# Fitting a nanobody to a LAGLIDADG homing endonuclease domain

How can a binder cover a surface where aromatic rings lie among both positive and negative charges? The rings invite nonpolar packing, while the charges need partners or water. This site, mostly strands with a short helical stretch, belongs to a homing endonuclease LAGLIDADG domain-containing protein from the TACK group.

Target: MNRREAYRLICRMVEREYADIVQKTNFNEESARIYLTDGSFLEIWLYKHENLMEKYAFHWERRHINGKIFRHDNAPHAKWRRVKTFPKHFHNENESNVIESQIPDDPILATKHFLNFIRKFLKKRESHNNRRLTLPR

Starting nanobody: QVQLQESGGGLVQAGGSLRLSCAASGITFSRALLAWYRQTPGKQRERIAIIPSEGVINYVDSVKGRFTISRDDAKNTMYLQMNSLIPEDTAVYYCNLLKFGPFGREDFWGRGTQVTVSS

Predicted complex (target, then binder):
């Protein structure tokens, strides 16, 4: 299965199973993009050799919302060699804050794993924002 | 070779307007996150407006209602319409492009254009 077909399956699954946080999806030859209801998006970039995912990036872009990014990727950069899940690693809130990545290597399961994290993050942010609307600055 | 080139800066009286442009070569805006930043001497560069390829446009409070960011992806050009300018808007204005490509995340910056607002 080529990466375009993988993107199509991901987008269909996401629209079916994550409709509560997903506004829309699209994809092209390069990547899949999942637009979230808070105005952020998840970019999924896959590089496959035959049917195996060799390289990937799952990038949650929030800089236009709150200045933050979140990304799982498996680029074997020597700087991250001490990360327990190397070559997998997770950029948590910015490029330099790197921790273990627990996503599976299967792109559909990885997307679900990251979207579950995103859903939890968005629910927590909604509760916090509701409190701020009822309090003075 | 990727280049971002700002234009449209200059000297303007308070209450006046300017329109900044940022033209890109060597890269397309397709799916890119675009932003305007500004910097005054001795301060860190501040993001003032950000526009994704689709979705929510965001402004800092100090420019809301006065500045409008827009993009024309067919012309590979981003704009900043600046109205009701005040002396505090005096800064170097930088265009920023973020794109996710086959080698990961890439940030590109223009060289900046000076905006000076006289009282």
């Amino acid at each position: 299965m080529n990466r375009r077909e993988a993107y199509r399956l991901i987008c269909r699954m996401v629209e079916r199973e994550y409709a509560d946080i997903v506004q829309k999806t699209n994809f092209n030859e390069e990547s899949a993009r999942i637009y979230l209801t808070d105005g952020s998006f998840l970019e999924i970039w896959l590089y496959k050799h035959e049917n195996l995912m060799e390289k990937y990036a799952f990038h949650w872009e929030r800089r236009h919302i709150n200045g933050k990014i979140f990304r799982h990727d498996n680029a074997p950069h020597a700087k991250w060699r001490r990360v327990k899940t190397f070559p997998k690693h997770f950029h948590n809130e910015n490029e330099s804050n790197v921790i273990e990545s627990q996503i599976p290597d299967d792109p559909i399961l990885a997307t679900k794993h990251f979207l579950n994290f995103i859903r939890k993050f968005l629910k927590k942010r909604e509760s916090h924002n509701n409190r701020r609307l009822t309090l003075p600055r | 070779q990727v280049q971002l080139q700002e234009s449209g800066g200059g000297l303007v009286q308070a209450g006046g307007s300017l329109r900044l442009s940022c033209a890109a070569s060597g890269i397309t805006f397709s799916r890119a996150l675009l932003a305007w930043y500004r910097q005054t001497p001795g301060k860190q560069r501040e993001r003032i407006a950000i526009i994704p390829s689709e979705g929510v446009i965001n402004y800092v409070d100090s420019v809301k209602g006065r500045f409008t960011i827009s993009r024309d992806d067919a012309k590979n050009t981003m704009y900043l319409q600046m109205n009701s300018l005040i002396p505090e808007d005096t800064a170097v204005y930088y265009c920023n492009l973020l794109k996710f490509g086959p080698f990961g995340r890439e940030d590109f910056w223009g060289r900046g254009t000076q905006v000076t607002v006289s009282s």

All structures and binding changes here are computed predictions, not observations. Numbering runs sequentially along each chain, not by an antibody scheme. Each candidate mutates the incumbent, the best design so far.

## Ile50→Leu

Binder Ile50, in CDR2, packs against target His64. What does Ile50→Leu predict for target engagement?

Probably no change. Leucine keeps His64 and adds target Arg63, but the isomers appear interchangeable here. The incumbent stays.

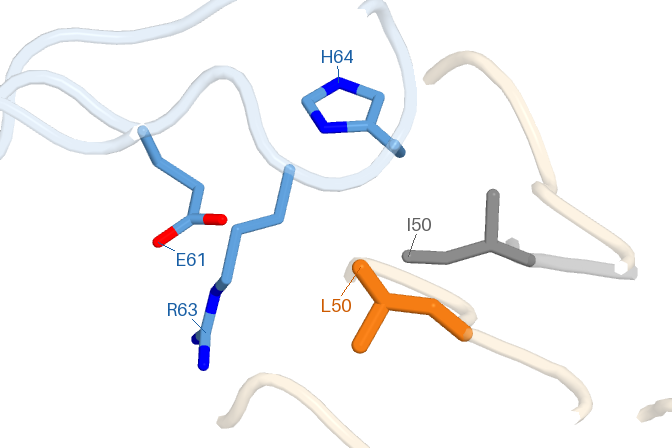
Ile50→Leu beside target Glu61, Arg63 and His64, with the old side chain gray, the new one orange and target residues blue. Each close-up shows one of several predicted models, with close polar atoms joined by dashes; the discussion ignores those that don't recur across predictions.

## Arg31→Lys

In CDR1, Arg31 hydrogen-bonds to target Asn26 and Ser31, packs against Asn28 and Arg33, and salt-bridges to Glu43. Is Arg31→Lys worth pursuing?

Not for binding, which is predicted to be unchanged. The pose shifts and lysine loses both asparagines, but the preserved salt bridge may suffice. The incumbent stays.

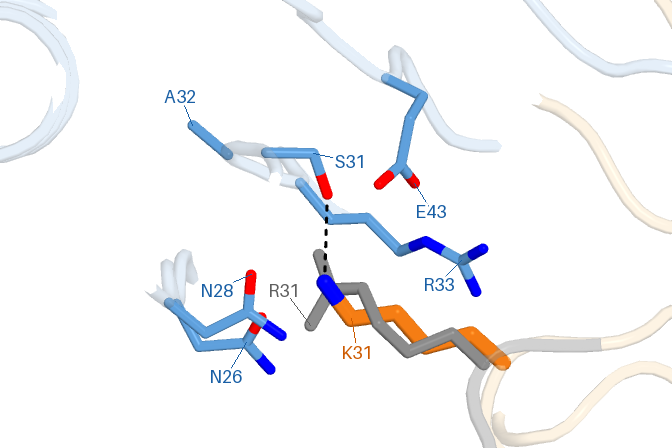
Arg31→Lys near target Asn26, Ser31, Arg33 and Glu43.

## Phe103→Ala/Arg105→Ser

In CDR3, Phe103 has no lasting target contact; Arg105 pairs with target Glu95 but lies near Arg63 and Arg71. Does Phe103→Ala/Arg105→Ser affect binding?

It seems to: predicted binding improves greatly, giving a new incumbent. Ala103 makes no steady contact, Ser105 hydrogen-bonds to target Arg63, and the shifted pose brings binder Phe100 against target Phe41 and Glu61. Relieved charge repulsion is plausible, though neither mutation is isolated.

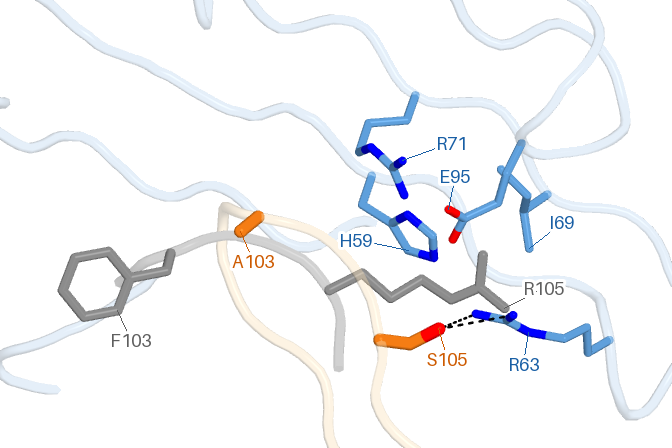
Phe103→Ala/Arg105→Ser with target Arg63, Arg71 and Glu95.

## Ser53→Tyr/Val56→Ile

In CDR2, Ser53 hydrogen-bonds to target Arg33 and Tyr35, and Val56 rests on target Gly39. Is Ser53→Tyr/Val56→Ile harmful or helpful to the complex?

Harmful, in the model, so the incumbent stays. Both larger residues only graze the target. Losing serine's hydrogen bonds is a likely cost, though isoleucine may contribute.

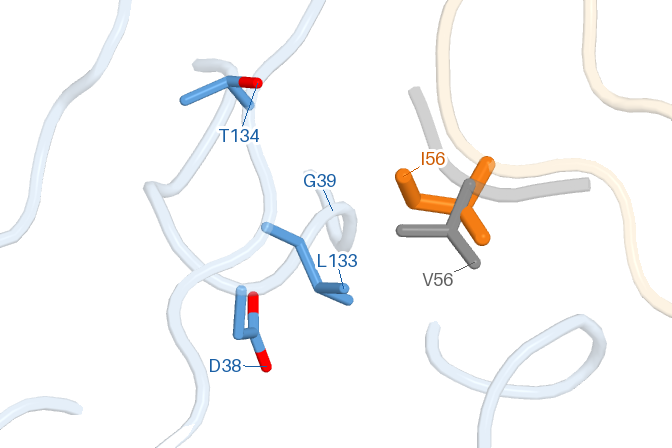
Val56→Ile near target Asp38 and Gly39.

## Leu98→Ser

Leu98, in CDR3, leans on target Arg63. Should Leu98→Ser keep, gain or lose binding?

It is likely to lose binding and is dropped. Serine hardly reaches Arg63, and binder Ser105 loses its hydrogen bond there. Arginine's long side chain apparently benefits from a nonpolar neighbour.

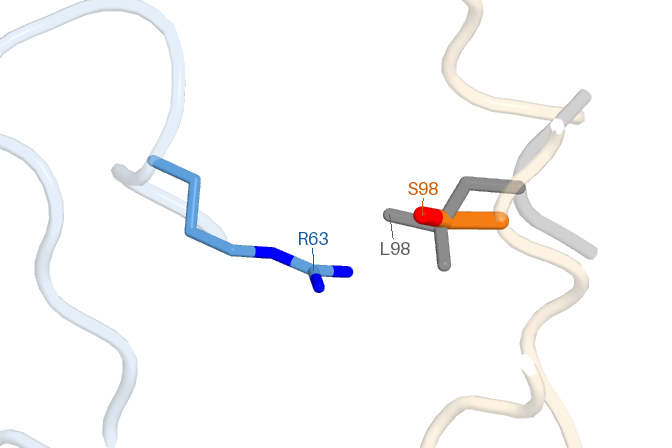
Leu98→Ser beside target Arg63.

## Pro52→Leu/Phe100→Arg

CDR2's Pro52 meets target His64; CDR3's Phe100 covers target Phe41, Trp45, His59 and Glu61. With Pro52→Leu/Phe100→Arg, does the binder hold on differently?

Yes, its predicted hold is far weaker, and the incumbent stays. Arg100 pairs with target Glu61 but approaches positive Arg63. Leu52 moves to target Tyr35 and Phe41, while binder Ser53 and Glu54 lose their polar bonds. Repulsion, a disturbed CDR2 or both could be responsible.

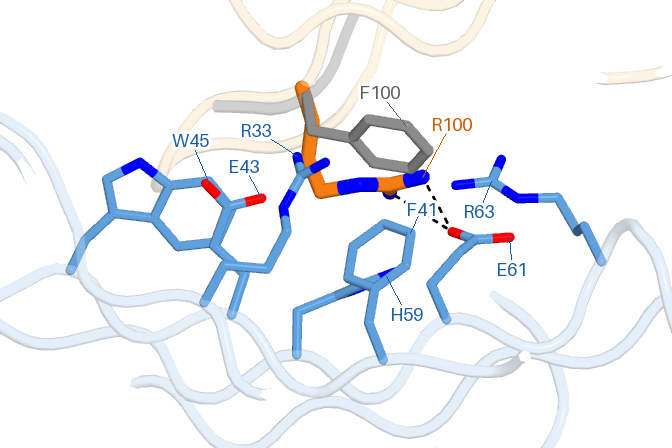
Phe100→Arg among target Phe41, Trp45, His59, Glu61 and Arg63.

## Leu33→Tyr

Leu33, in CDR1, touches target Glu61 and His64. What should Leu33→Tyr do to engagement?

Probably nothing, so the incumbent remains. Tyrosine adds packing with target Phe41 and a hydrogen bond to His64, but binder Ser53 releases target Tyr35 and binder Phe100 leaves target His59. Gains and losses may cancel.

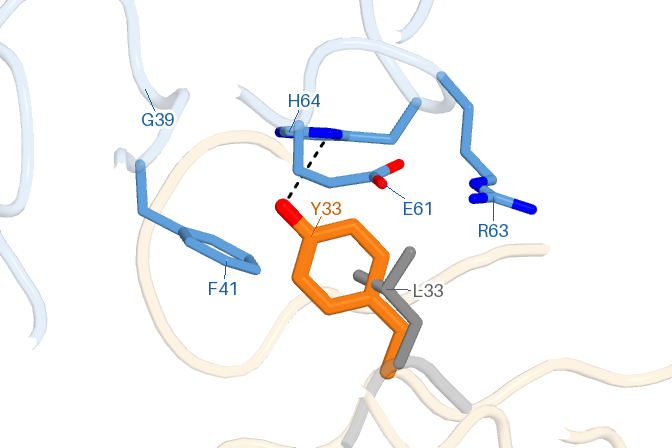
Leu33→Tyr near target Phe41, Glu61 and His64.

## Arg31→His

Binder Arg31 still bonds to target Asn26, Ser31 and Glu43. Is Arg31→His worth pursuing?

No, it is predicted to bind worse. Histidine hydrogen-bonds to target Asn28 and Arg33 but loses the Glu43 salt bridge. Since lysine is tolerated, a long, positive side chain seems to matter.

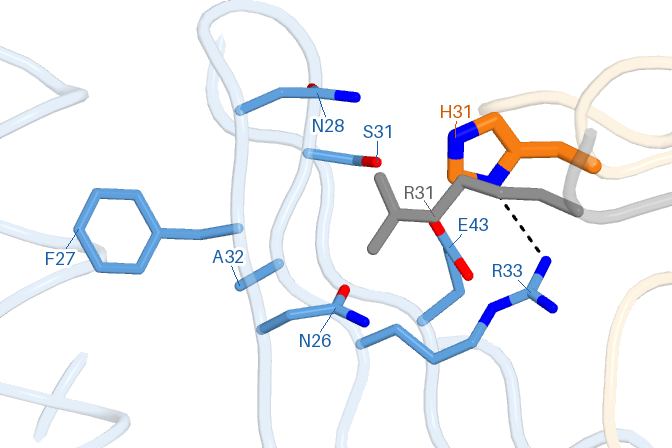
Arg31→His near target Asn28, Arg33 and Glu43.

## Ser53→Arg

Binder Ser53 links target Arg33 and Tyr35. Does Ser53→Arg affect binding?

Apparently so: modelled binding weakens, and serine stays. Arginine finds no stable contact. As with tyrosine, a large residue seems unable to replace the short hydroxyl's bonds.

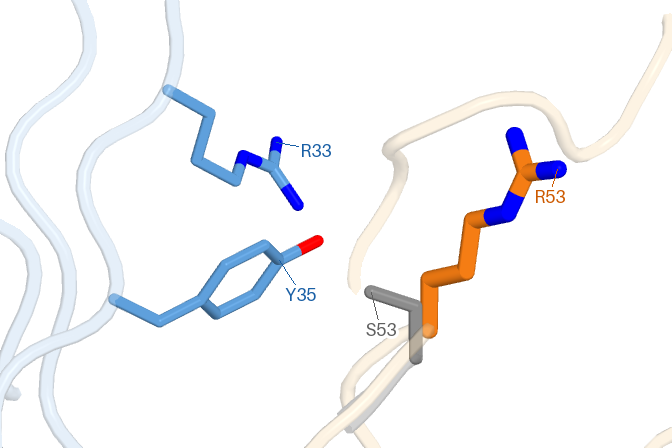
Ser53→Arg with target Arg33 and Tyr35.

## Ile50→Leu/Gly101→Arg

Binder Ile50 touches target His64, while CDR3's Gly101 brushes target Trp45. Does Ile50→Leu/Gly101→Arg help or harm?

It is predicted to help and becomes the incumbent. Leu50 adds target Arg63 and binder Asn58 settles against target His64, although Ser105 loses its hydrogen bond. Leucine alone was neutral in the starting design, hinting at Arg101 or the combination, but Arg101's marginal contact offers no explanation.

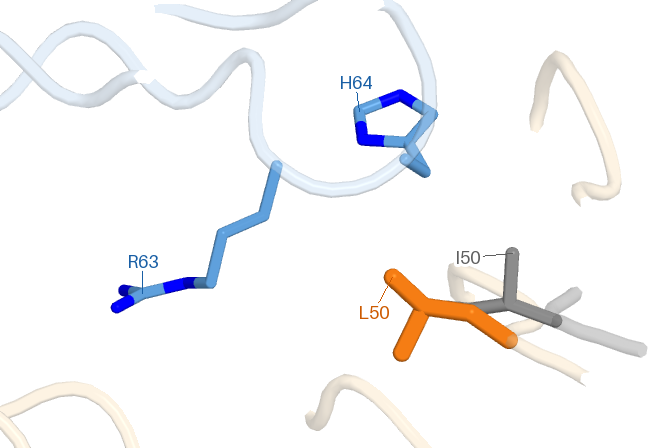
Ile50→Leu beside target Arg63 and His64.

## Phe100→Leu

Binder Phe100 lies against target Phe41, Trp45, His59 and Glu61. Is Phe100→Leu expected to keep, gain or lose binding?

It is likely to gain binding and takes over as incumbent. Leucine retains the three rings and leaves Glu61, while binder Pro102's backbone gains a hydrogen bond to target Arg71. The smaller side chain may let CDR3 seat better.

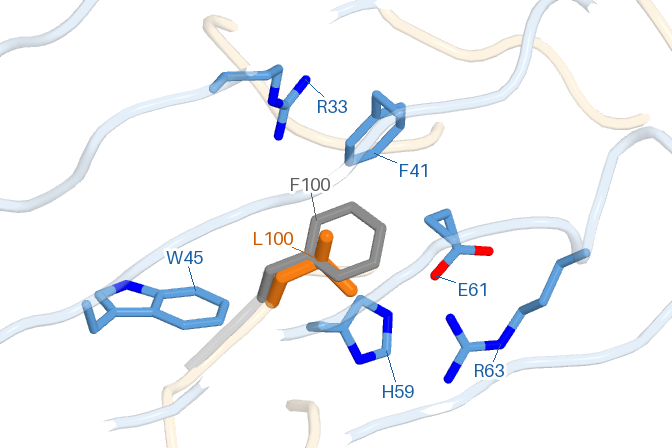
Phe100→Leu among target Phe41, Trp45, His59 and Glu61.

## Leu100→Trp

Binder Leu100 now nestles against target Phe41, Trp45 and His59. Does Leu100→Trp change the binder's hold?

Yes, the computed hold weakens sharply, so leucine stays. Tryptophan trades Phe41 for target Ala57 and Arg71, and binder Pro102's backbone bond disappears. The extra bulk probably displaces the loop.

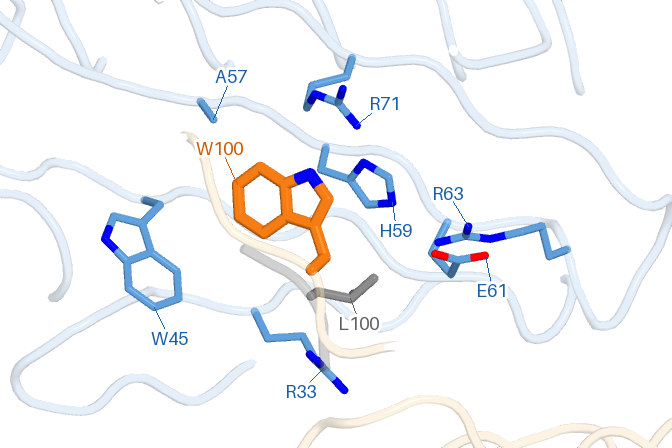
Leu100→Trp near target Trp45, Ala57, His59 and Arg71.

## Val56→His/Pro102→Ile

Binder Val56 skims target Asp38, Gly39 and His64. Binder Pro102 packs against target Trp45 and Tyr47 and bonds to Arg71. What follows for engagement from Val56→His/Pro102→Ile?

Probably weaker engagement, leaving the incumbent in place. His56 bonds to target Asp38's backbone; Ile102 keeps Trp45 and Arg71 but exchanges Tyr47 for target Lys55 and Tyr56. Proline's rigidity may be missed, though either mutation could be responsible.

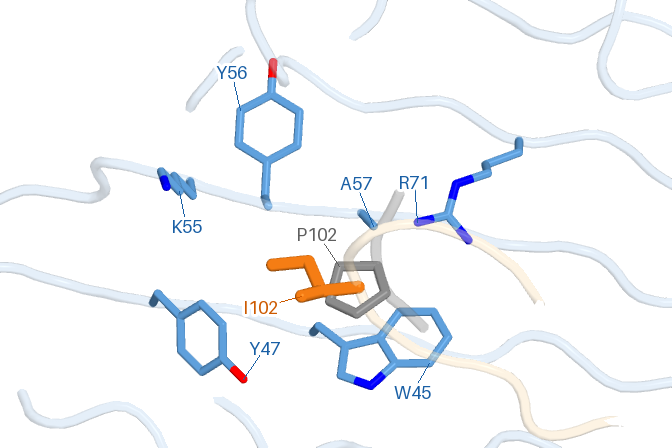
Pro102→Ile near target Trp45, Tyr47, Lys55, Tyr56 and Arg71.

## Pro52→Arg/Leu98→Val

Binder Pro52 and Leu98 rest on target His64 and Arg63, respectively. Is Pro52→Arg/Leu98→Val worth pursuing?

No, predicted binding is far worse. Arg52 hydrogen-bonds to target His64 and Gly39's backbone, but binder Ser53 loses its bond to target Tyr35, and binder Glu54 its salt bridge to target Lys24. Val98 scarcely reaches Arg63. Both changes echo earlier losses, so the cost may be shared.

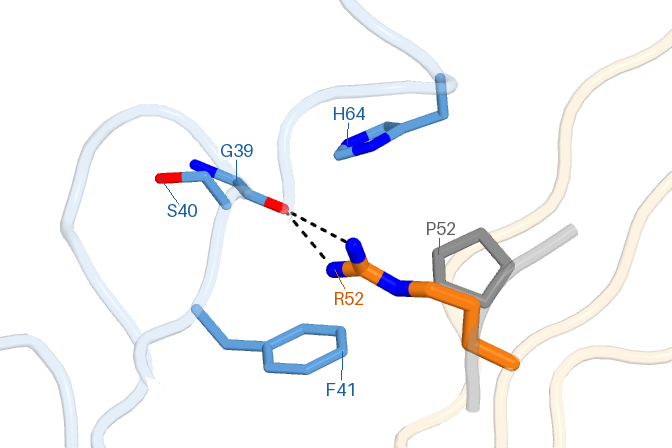
Pro52→Arg near target Gly39, Phe41 and His64.

## Leu33→Ile

Binder Leu33 now packs against target Glu61. Does Leu33→Ile affect binding?

It seems to: predicted binding falls steeply, and leucine stays. Isoleucine keeps Glu61 and adds target Phe41, while binder Leu50 loses target Arg63. These contacts hardly explain the drop; since tyrosine is tolerated, branching next to the backbone may be the difficulty.

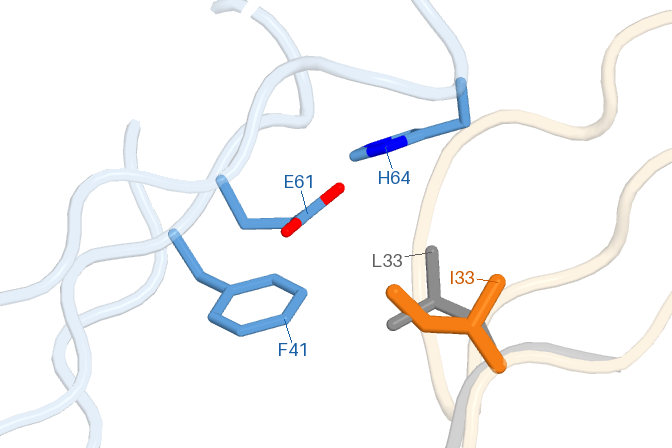
Leu33→Ile near target Phe41, Glu61 and His64.

## Pro102→Gln/Gly104→Trp

In CDR3, Pro102 engages target Trp45, Tyr47 and Arg71, while Gly104 grazes target Arg71 and Glu95. Is Pro102→Gln/Gly104→Trp helpful or harmful?

Very harmful, by prediction, so the incumbent stands. Gln102 keeps only Trp45, and Trp104 makes little contact. Replacing both proline and glycine plausibly reshapes the loop, but their effects cannot be separated.

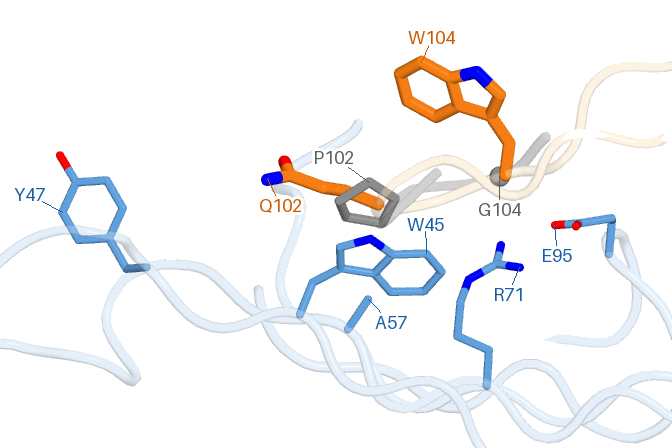
Pro102→Gln/Gly104→Trp with target Trp45, Tyr47, Arg71 and Glu95.

## Gly55→Ala

CDR2's Gly55 lightly touches target Gly39. Should Gly55→Ala keep, gain or lose binding?

It is likely to lose a great deal and is dropped. Alanine merely brushes target Lys24, while binder Ser53 loses its hydrogen bonds. The turn may need a backbone conformation that glycine adopts most easily.

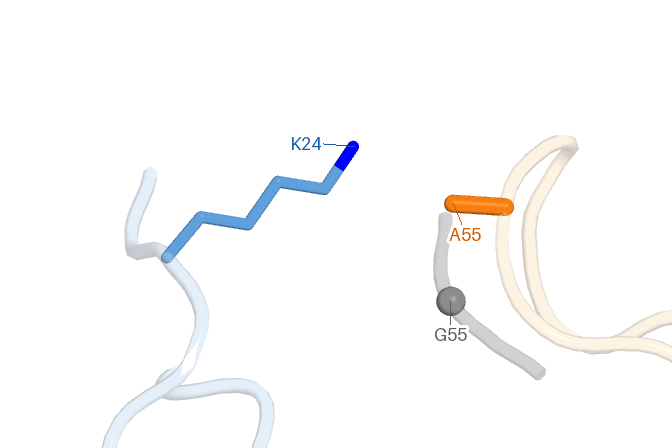
Gly55→Ala near target Lys24, with the old binder laid onto the new pose.

## Leu33→Pro

Binder Leu33 sits against target Glu61. With Leu33→Pro, does the binder hold on differently?

Yes, its modelled grip is much weaker, and the incumbent stays. Proline makes no sustained contact. Like isoleucine, it crowds the backbone and may distort it.

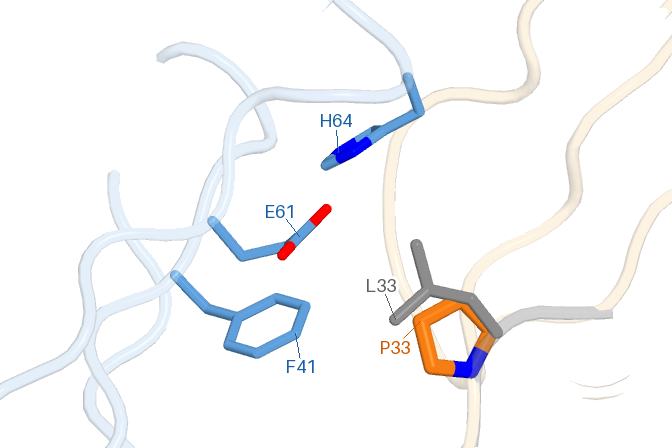
Leu33→Pro with target Phe41, Glu61 and His64.

## What this target wants

The best design carries Ile50→Leu/Phe100→Leu/Gly101→Arg/Phe103→Ala/Arg105→Ser. It is predicted to bind far better than the start, with a confidently modelled interface.

Final nanobody: QVQLQESGGGLVQAGGSLRLSCAASGITFSRALLAWYRQTPGKQRERIALIPSEGVINYVDSVKGRFTISRDDAKNTMYLQMNSLIPEDTAVYYCNLLKLRPAGSEDFWGRGTQVTVSS

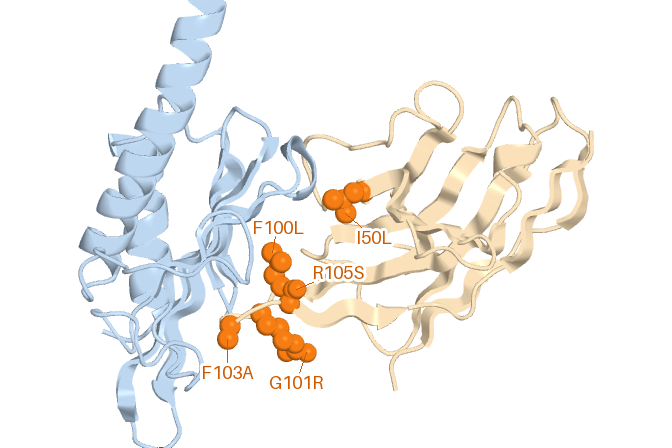
The final complex, with the target pale blue, the binder pale orange and side chains differing from the start as orange spheres.

The predictions favor moderately sized nonpolar residues on the binder: Leu100 against target Phe41, Trp45 and His59; Pro102 against target Trp45 and Tyr47; Leu50, Pro52 and Leu98 over target Arg63 and His64; and Leu33 against target Glu61.

For polar contacts, they favor a long cation at binder position 31 for target Glu43 and a small hydroxyl at 53 for target Arg33 and Tyr35. Binder Gly55 appears to support CDR2, where Glu54 pairs with target Lys24 and Asn58 bonds to target His64's backbone.

They disfavor tryptophan at binder position 100, isoleucine or proline at 33, bulk at 53 and shortening at 98. Less certainly, since the mutations come in pairs, they argue against replacing either interface proline or placing positive charge near target Arg63 and Arg71. New contacts seem worthwhile only when the neighbouring ones survive.